The surface this minibinder covers, on a MATH domain-containing protein from Panicum virgatum, combines strands, a short helix and neighbouring loops that carry charged side chains.

Target sequence: MAAAATAMTASSHRAAFVEGTRQFDIVGYSALKALGRRHSVTSGTFRVAGRDWVLVCRFDPAALSDVSLKLLAAAADSGSGVTATASFTIHDPTGGSKPMQIGNGEAESIIFTPSSSSCKQAVPDAFRKWEARYVRDDRLRICCTVRVLEIRLLCQTGRTS

Starting binder, 71 residues: MIDRPDQEIENVTLAEALLVVERLRRVARARGIRNSRLEVTPDGVYYEDGLYRLYAPRGRLRLARSAAARR

Predicted structure:
Amino acid sequence: MAAAATAMTASSHRAAFVEGTRQFDIVGYSALKALGRRHSVTSGTFRVAGRDWVLVCRFDPAALSDVSLKLLAAAADSGSGVTATASFTIHDPTGGSKPMQIGNGEAESIIFTPSSSSCKQAVPDAFRKWEARYVRDDRLRICCTVRVLEIRLLCQTGRTS
Amino acid sequence: MIDRPDQEIENVTLAEALLVVERLRRVARARGIRNSRLEVTPDGVYYEDGLYRLYAPRGRLRLARSAAARR
Repeated sequence: MAAAATAMTASSHRAAFVEGTRQFDIVGYSALKALGRRHSVTSGTFRVAGRDWVLVCRFDPAALSDVSLKLLAAAADSGSGVTATASFTIHDPTGGSKPMQIGNGEAESIIFTPSSSSCKQAVPDAFRKWEARYVRDDRLRICCTVRVLEIRLLCQTGRTS
Repeated sequence: MIDRPDQEIENVTLAEALLVVERLRRVARARGIRNSRLEVTPDGVYYEDGLYRLYAPRGRLRLARSAAARR
């Protein structure tokens, strides 16, 4: 007789990019430059794709030299890193000047871990020349767009949406 | 305190924190803001005016726009 229907157990996984954009205004810009030494300014924490991130802006010593994105540790287990891309722009808060790209634009996905990796991009020499067009009211506005790859298990036993 | 500050710098000495405060005060004065508060204790430096709020516990400096300065 006919064999019993084979029950198909299938896992489905959804790959999706979760994007977040963070604006970070470095305030008191002239006072920070007056420190006269290498230092890093760290943003407040922001959340993208259920993870916590910070921006780190390095000064060397009288000029912003690079911007980076760091992943913060989670309370969860886990072991694997977070695969993401990041891009950075310097913005004129008044809208008068075009945003200036930091680094060479399209960054490859990298694996971030809390212990070491960060996406670091050099600030172009043009910024030093045009600093007065971007620093307004003693503020420098940096925007970071983070795209995180998430792979989620949607359904294991044939469930449909 | 549950919020992370808007910006933070590590490895800041007391002298450096006070230098930053003086520069922030000059910016505020140039914009007509005269009232400020400065507290220096063994635990750190606190400064606030109508533009900026700064807290520099030992070895760190946290700087933000004052809530009154949002516009």

Every structure and binding effect described here is computed, not measured. Replacements are always in the binder, and each design is compared with the running best.

## Position 23

Q: Arg23, in the binder's helix, rests against target Ala31 and Ala34. Is alanine in place of Arg23 worth it?

A: Probably, yes. A large gain in binding is predicted, and this becomes the running best. Ala23 touches only target Ala31, while binder Ile9, Val20 and Leu63 gain contacts with the target helix. Removing a long, charged side chain may let the surfaces settle together.

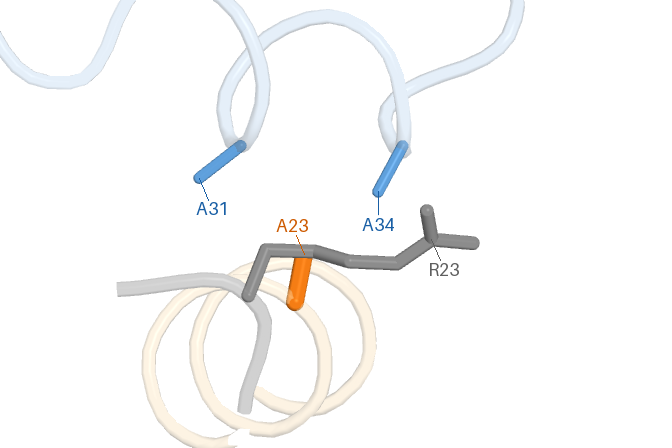
Alanine (orange) in place of Arg23 (gray), with target Ala31 and Ala34 (blue). Each close-up shows one of several predicted models, with close polar atoms joined by dashes; a bond that most other predictions lack is treated as absent in the text.

## Positions 4 and 9

Q: Arg4 grazes target Thr45, and Ile9 nestles among target Leu32, Leu35, His39 and Val41. How is binding affected by phenylalanine in place of Arg4 and lysine in place of Ile9?

A: Very negatively, the prediction says. Phe4 finds no steady partner. Lys9 loses target Leu32 and Val41 and sits near target Arg37, so poorer packing and charge repulsion may both contribute.

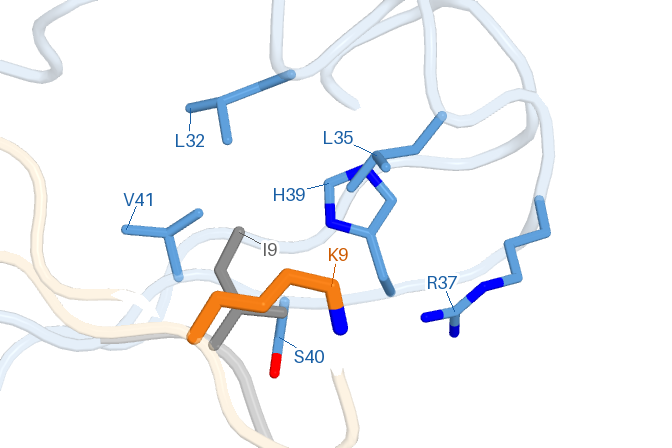
Lysine in place of Ile9, with target Leu32, Leu35, Arg37, His39 and Val41.

## Position 20

Q: Val20 lies against target Ala31 and Leu35. Would asparagine in place of Val20 be a step backward?

A: Yes, predicted binding worsens sharply, and no reliable bound arrangement emerges. A polar amide probably suits this nonpolar patch poorly.

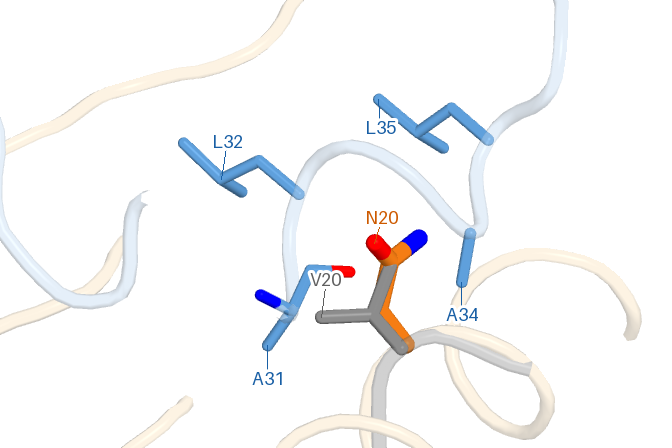
Asparagine in place of Val20, overlaid on the earlier pose, with target Ala31 and Leu35.

## Positions 7 and 63

Q: Gln7 touches target Phe24, Ile26 and Val41 and hydrogen-bonds to target Val27's backbone. Leu63 meets target Val27 and Leu32. Are leucine in place of Gln7 and arginine in place of Leu63 worth it?

A: Probably not; binding is predicted to fall steeply, and the binder cannot be placed with confidence. Leucine's side chain cannot hydrogen-bond, and arginine brings charge to a nonpolar contact, so either could be responsible.

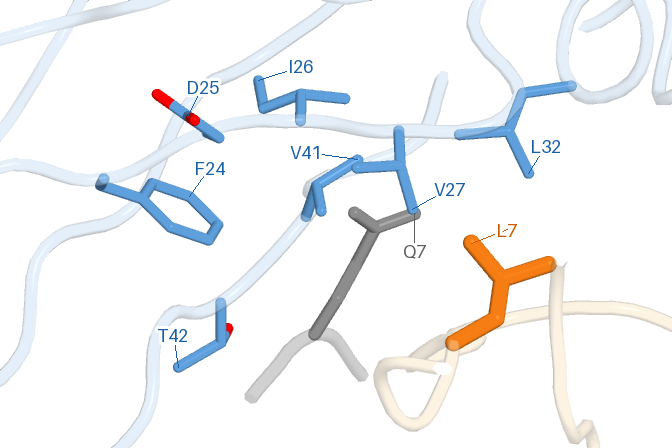
Leucine in place of Gln7, overlaid on the earlier pose, with target Phe24, Ile26, Val27 and Val41.

## Positions 8 and 27

Q: Glu8 pairs backbone to backbone with target Thr42, and the binder's own Val27 brushes target Ser30 and Asp138. How is binding affected by isoleucine in place of Glu8 and lysine in place of Val27?

A: Negatively, with a large predicted loss. Ile8 keeps the pairing and Lys27 forms a salt bridge with target Asp137, but the binder shifts and its Ile9 leaves target Leu32, Leu35 and His39. The new contacts apparently fail to compensate.

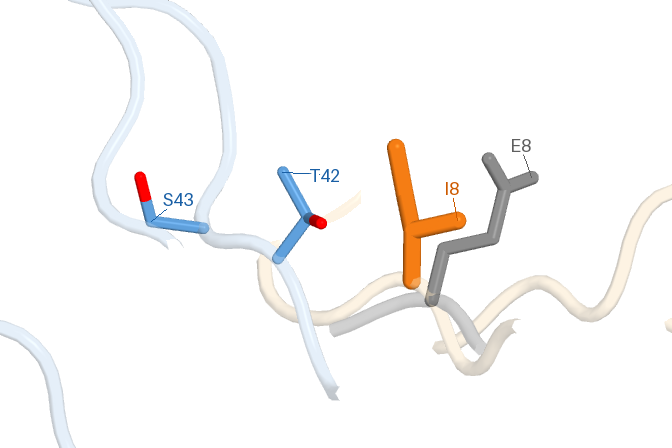
Isoleucine in place of Glu8, with target Thr42 and Ser43.

## Position 8

Q: Glu8 holds target Thr42 only through its backbone. Would lysine in place of Glu8 be a step backward?

A: Yes, modelled binding is far worse. The backbone bond survives, though binder Ile9 loses target Leu32. The contacts hardly explain so large a drop; the negative charge may matter.

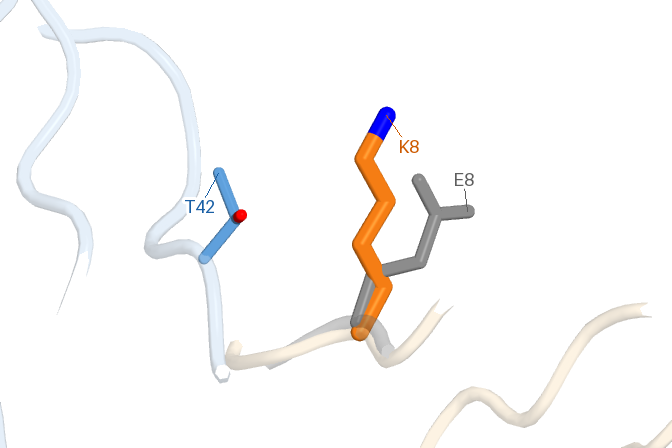
Lysine in place of Glu8, with target Thr42.

## Positions 16 and 23

Q: Glu16 touches target Leu35 and forms a salt bridge with target Arg37, while Ala23 meets target Ala31. Are glutamine in place of Glu16 and lysine in place of Ala23 worth it?

A: Probably not; much weaker binding is predicted. Gln16 trades the salt bridge for a hydrogen bond. Lys23 reaches target Ala34 as arginine did, and binder Val20 and Leu63 each lose a contact, suggesting that the earlier gain is undone.

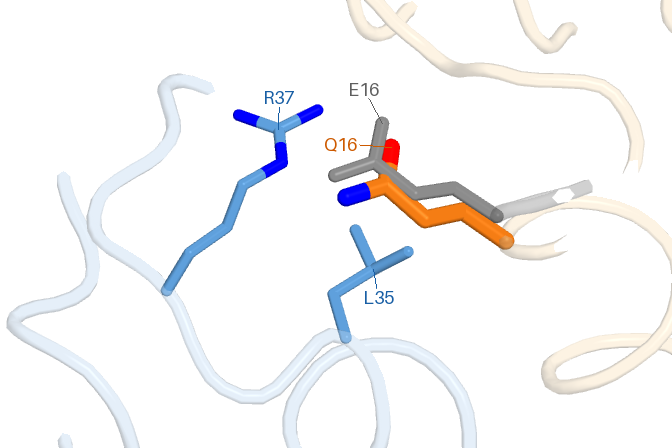
Glutamine in place of Glu16, with target Leu35 and Arg37.

## Positions 63 and 71

Q: Leu63 leans on target Val27 and Leu32, while Arg71 has no lasting contact. How is binding affected by tyrosine in place of Leu63 and valine in place of Arg71?

A: Negatively, by a wide computed margin. Val71 stays free. Tyr63 hydrogen-bonds to target Val27's backbone but loses target Leu32, and binder Gln7 and Ile9 shed contacts. The ring may disturb how the binder sits.

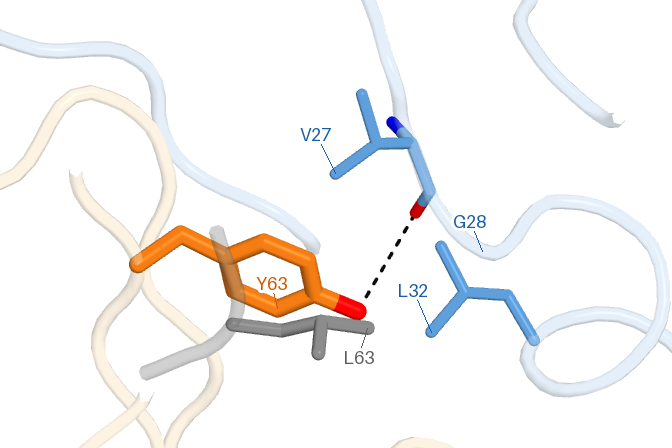
Tyrosine in place of Leu63, with target Val27, Gly28 and Leu32.

## Position 20 again

Q: Would methionine in place of Val20, which touches target Ala31 and Leu35, be a step backward?

A: Yes, binding is expected to worsen. Met20 adds target Leu32, but binder Leu63 loses that residue and binder Ile9 loses target Leu35. Holding a flexible chain still may cost more than the added contact returns.

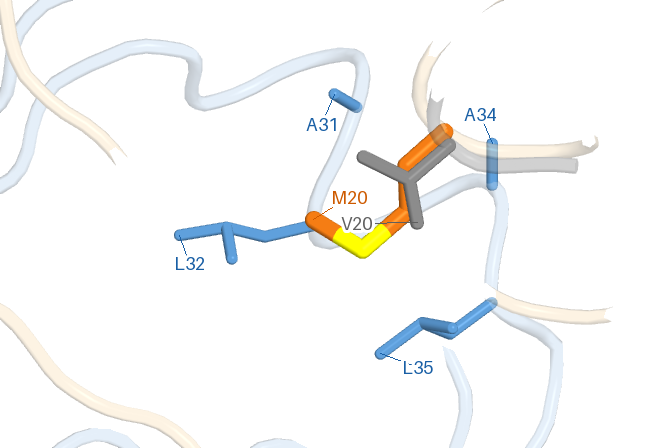
Methionine in place of Val20, with target Ala31, Leu32 and Leu35.

## Position 52

Q: Tyr52, on a binder strand, covers target Val27 and Gly28. Is phenylalanine in place of Tyr52 worth it?

A: Probably not; binding is predicted to fall. Phe52 keeps only target Gly28, and contacts with the target helix thin out. The hydroxyl may help position the ring, although no hydrogen bond to the target accounts for this.

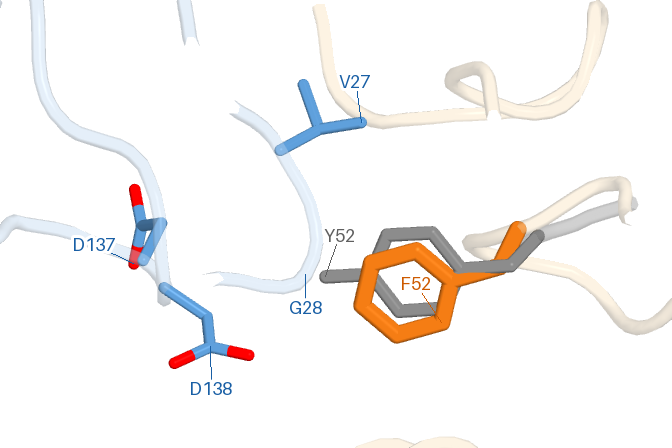
Phenylalanine in place of Tyr52, with target Val27, Gly28, Asp137 and Asp138.

## Positions 5 and 12

Q: In the binder's loops, Pro5 skims target Ser43 and Gly44, and Val12 skims target Leu35 and Arg37. How is binding affected by glutamine in place of Pro5 and methionine in place of Val12?

A: Negatively; the predicted drop is large. Gln5 makes no stable contact, and Met12 settles on target Leu35 as binder Ile9 loses it. Methionine may compete for that spot, or losing proline may loosen the adjoining strand.

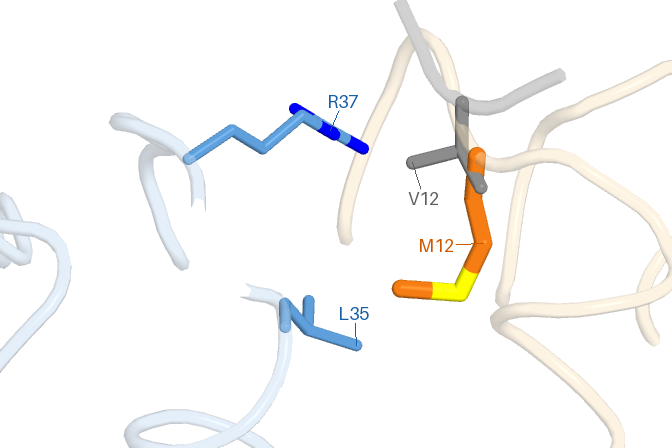
Methionine in place of Val12, with target Leu35 and Arg37.

## Positions 20 and 63

Q: Val20 contacts target Ala31 and Leu35, and Leu63 contacts target Val27 and Leu32. Would phenylalanine in place of Val20 and valine in place of Leu63 be a step backward?

A: No, a predicted step forward, and both enter the running best. Phe20 adds target Leu32, while Val63 keeps only target Val27. The larger and smaller side chains may complement each other, though neither is tested alone and binder Gln7 and Ile9 lose some packing.

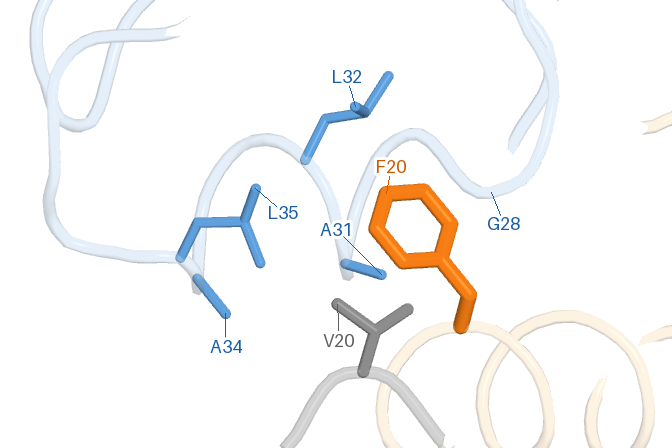
Phenylalanine in place of Val20, with target Ala31, Leu32 and Leu35.

## Positions 16 and 26

Q: Glu16 still touches target Leu35 and pairs with target Arg37, while Arg26 just reaches target Ser30. Are valine in place of Glu16 and leucine in place of Arg26 worth it?

A: Probably not; predicted binding falls a long way, leaving no trustworthy pose. Losing the salt bridge is a plausible cause, but Glu16 is never replaced alone.

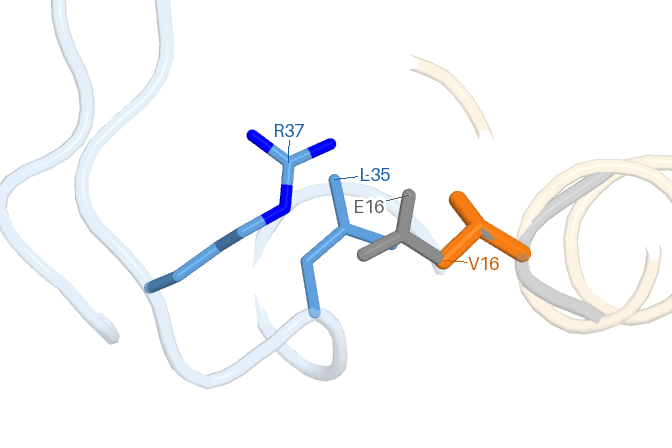
Valine in place of Glu16, overlaid on the earlier pose, with target Leu35 and Arg37.

## Positions 7 and 31

Q: Gln7 touches target Ile26 and Val41 and bonds to target Val27's backbone. Arg31 forms a salt bridge with target Asp137. How is binding affected by valine in place of Gln7 and methionine in place of Arg31?

A: Negatively, with a steep decline expected. Val7 hardly reaches the target, and Met31 touches target Asp137 without pairing charges. Either lost polar interaction could matter.

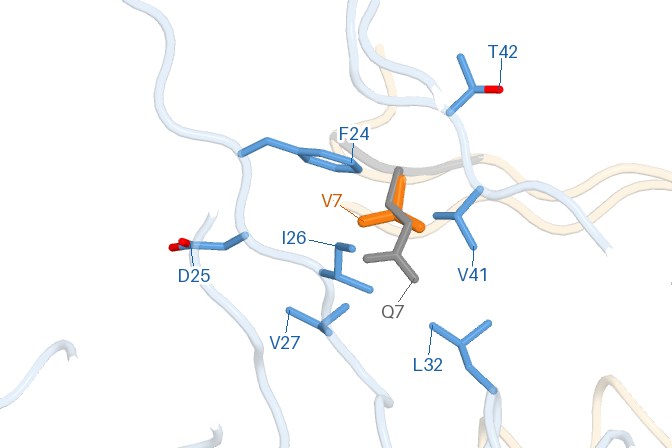
Valine in place of Gln7, with target Ile26, Val27 and Val41.

## Positions 20 and 65

Q: Phe20 spans target Ala31, Leu32 and Leu35, while Arg65 now has no steady partner. Would isoleucine in place of Phe20 and isoleucine in place of Arg65 be a step backward?

A: No, predicted binding improves, making this the running best. Ile20 keeps target Ala31 and Leu32, Ile65 meets target Val27, and the backbone of the binder's tail hydrogen-bonds to target Arg139. Removing a positive charge near that arginine may help, though the credit cannot be divided.

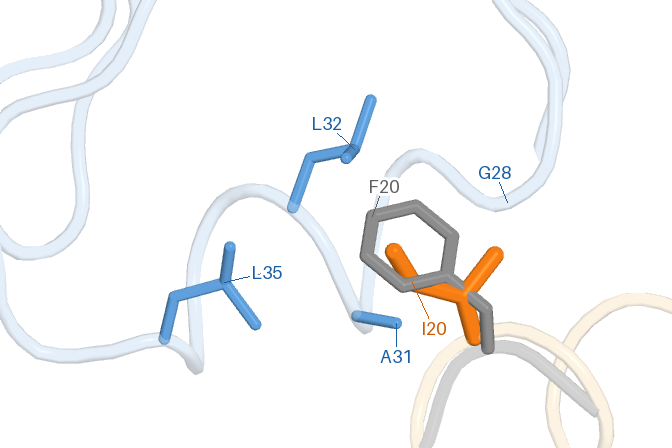
Isoleucine in place of Phe20, with target Ala31, Leu32 and Leu35.

## Position 19

Q: Leu19, in the binder's helix, lies across target Ala31 and Ala34. Is valine in place of Leu19 worth it?

A: Probably not; weaker binding is predicted. Val19 retains only target Ala31, presumably because it is too short to span both alanines.

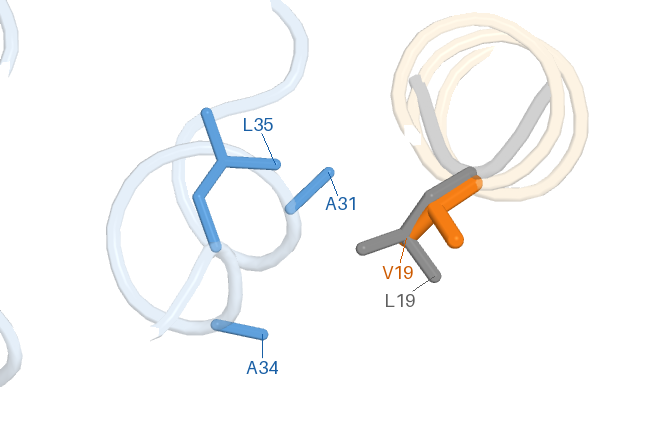
Valine in place of Leu19, with target Ala31, Ala34 and Leu35.

## Positions 7 and 8

Q: Gln7 touches target Val41 and bonds to target Val27's backbone, while Glu8 pairs with target Thr42. How is binding affected by alanine in place of Gln7 and glutamine in place of Glu8?

A: Negatively; the computed loss is large. Gln8 keeps the backbone pairing, but Ala7 touches only target Phe24, and binder Ile20 loses target Ala31. The missing hydrogen bond, the missing charge or both may be responsible.

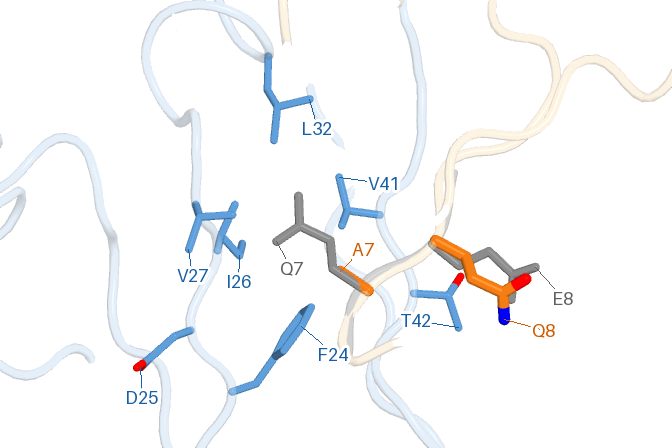
Alanine in place of Gln7 and glutamine in place of Glu8, with target Phe24, Val27, Val41 and Thr42.

## What this target wants

The best design overall is predicted to bind far better than the start. It carries isoleucine in place of Val20, alanine in place of Arg23, valine in place of Leu63 and isoleucine in place of Arg65.

Final sequence: MIDRPDQEIENVTLAEALLIVEALRRVARARGIRNSRLEVTPDGVYYEDGLYRLYAPRGRLRVAISAAARR

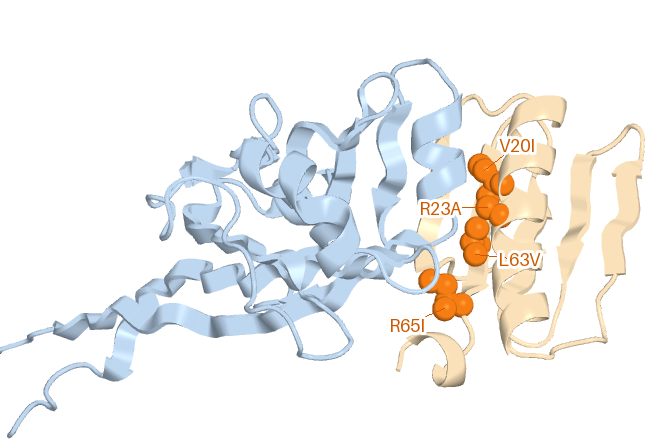
The final complex, with the target pale blue, the binder pale orange and the side chains that differ from the start as orange spheres.

The predictions favor a binder strand whose Asp6 and Glu8 pair backbones with target Gly44 and Thr42. They favor keeping glutamate at position 8, a hydrogen-bonding Gln7 and a nonpolar Ile9, along with salt bridges from Glu16 to target Arg37 and Arg31 to target Asp137. Of these five side chains, only Glu8 is tested alone.

Facing the target helix, they favor a small residue at binder position 23, leucine's reach at 19 and a nonpolar side chain at 20. Isoleucine and phenylalanine there each appear in improved designs alongside another replacement, whereas methionine alone does worse. Against target Val27, they favor binder Tyr52 and, less certainly, Ile65.

They disfavor a polar residue at binder position 20, long positive side chains at 8, 9 or 23, and probably bulk or charge at 63. A new hydrogen bond or salt bridge is no assurance of better predicted binding when existing packing is lost with it.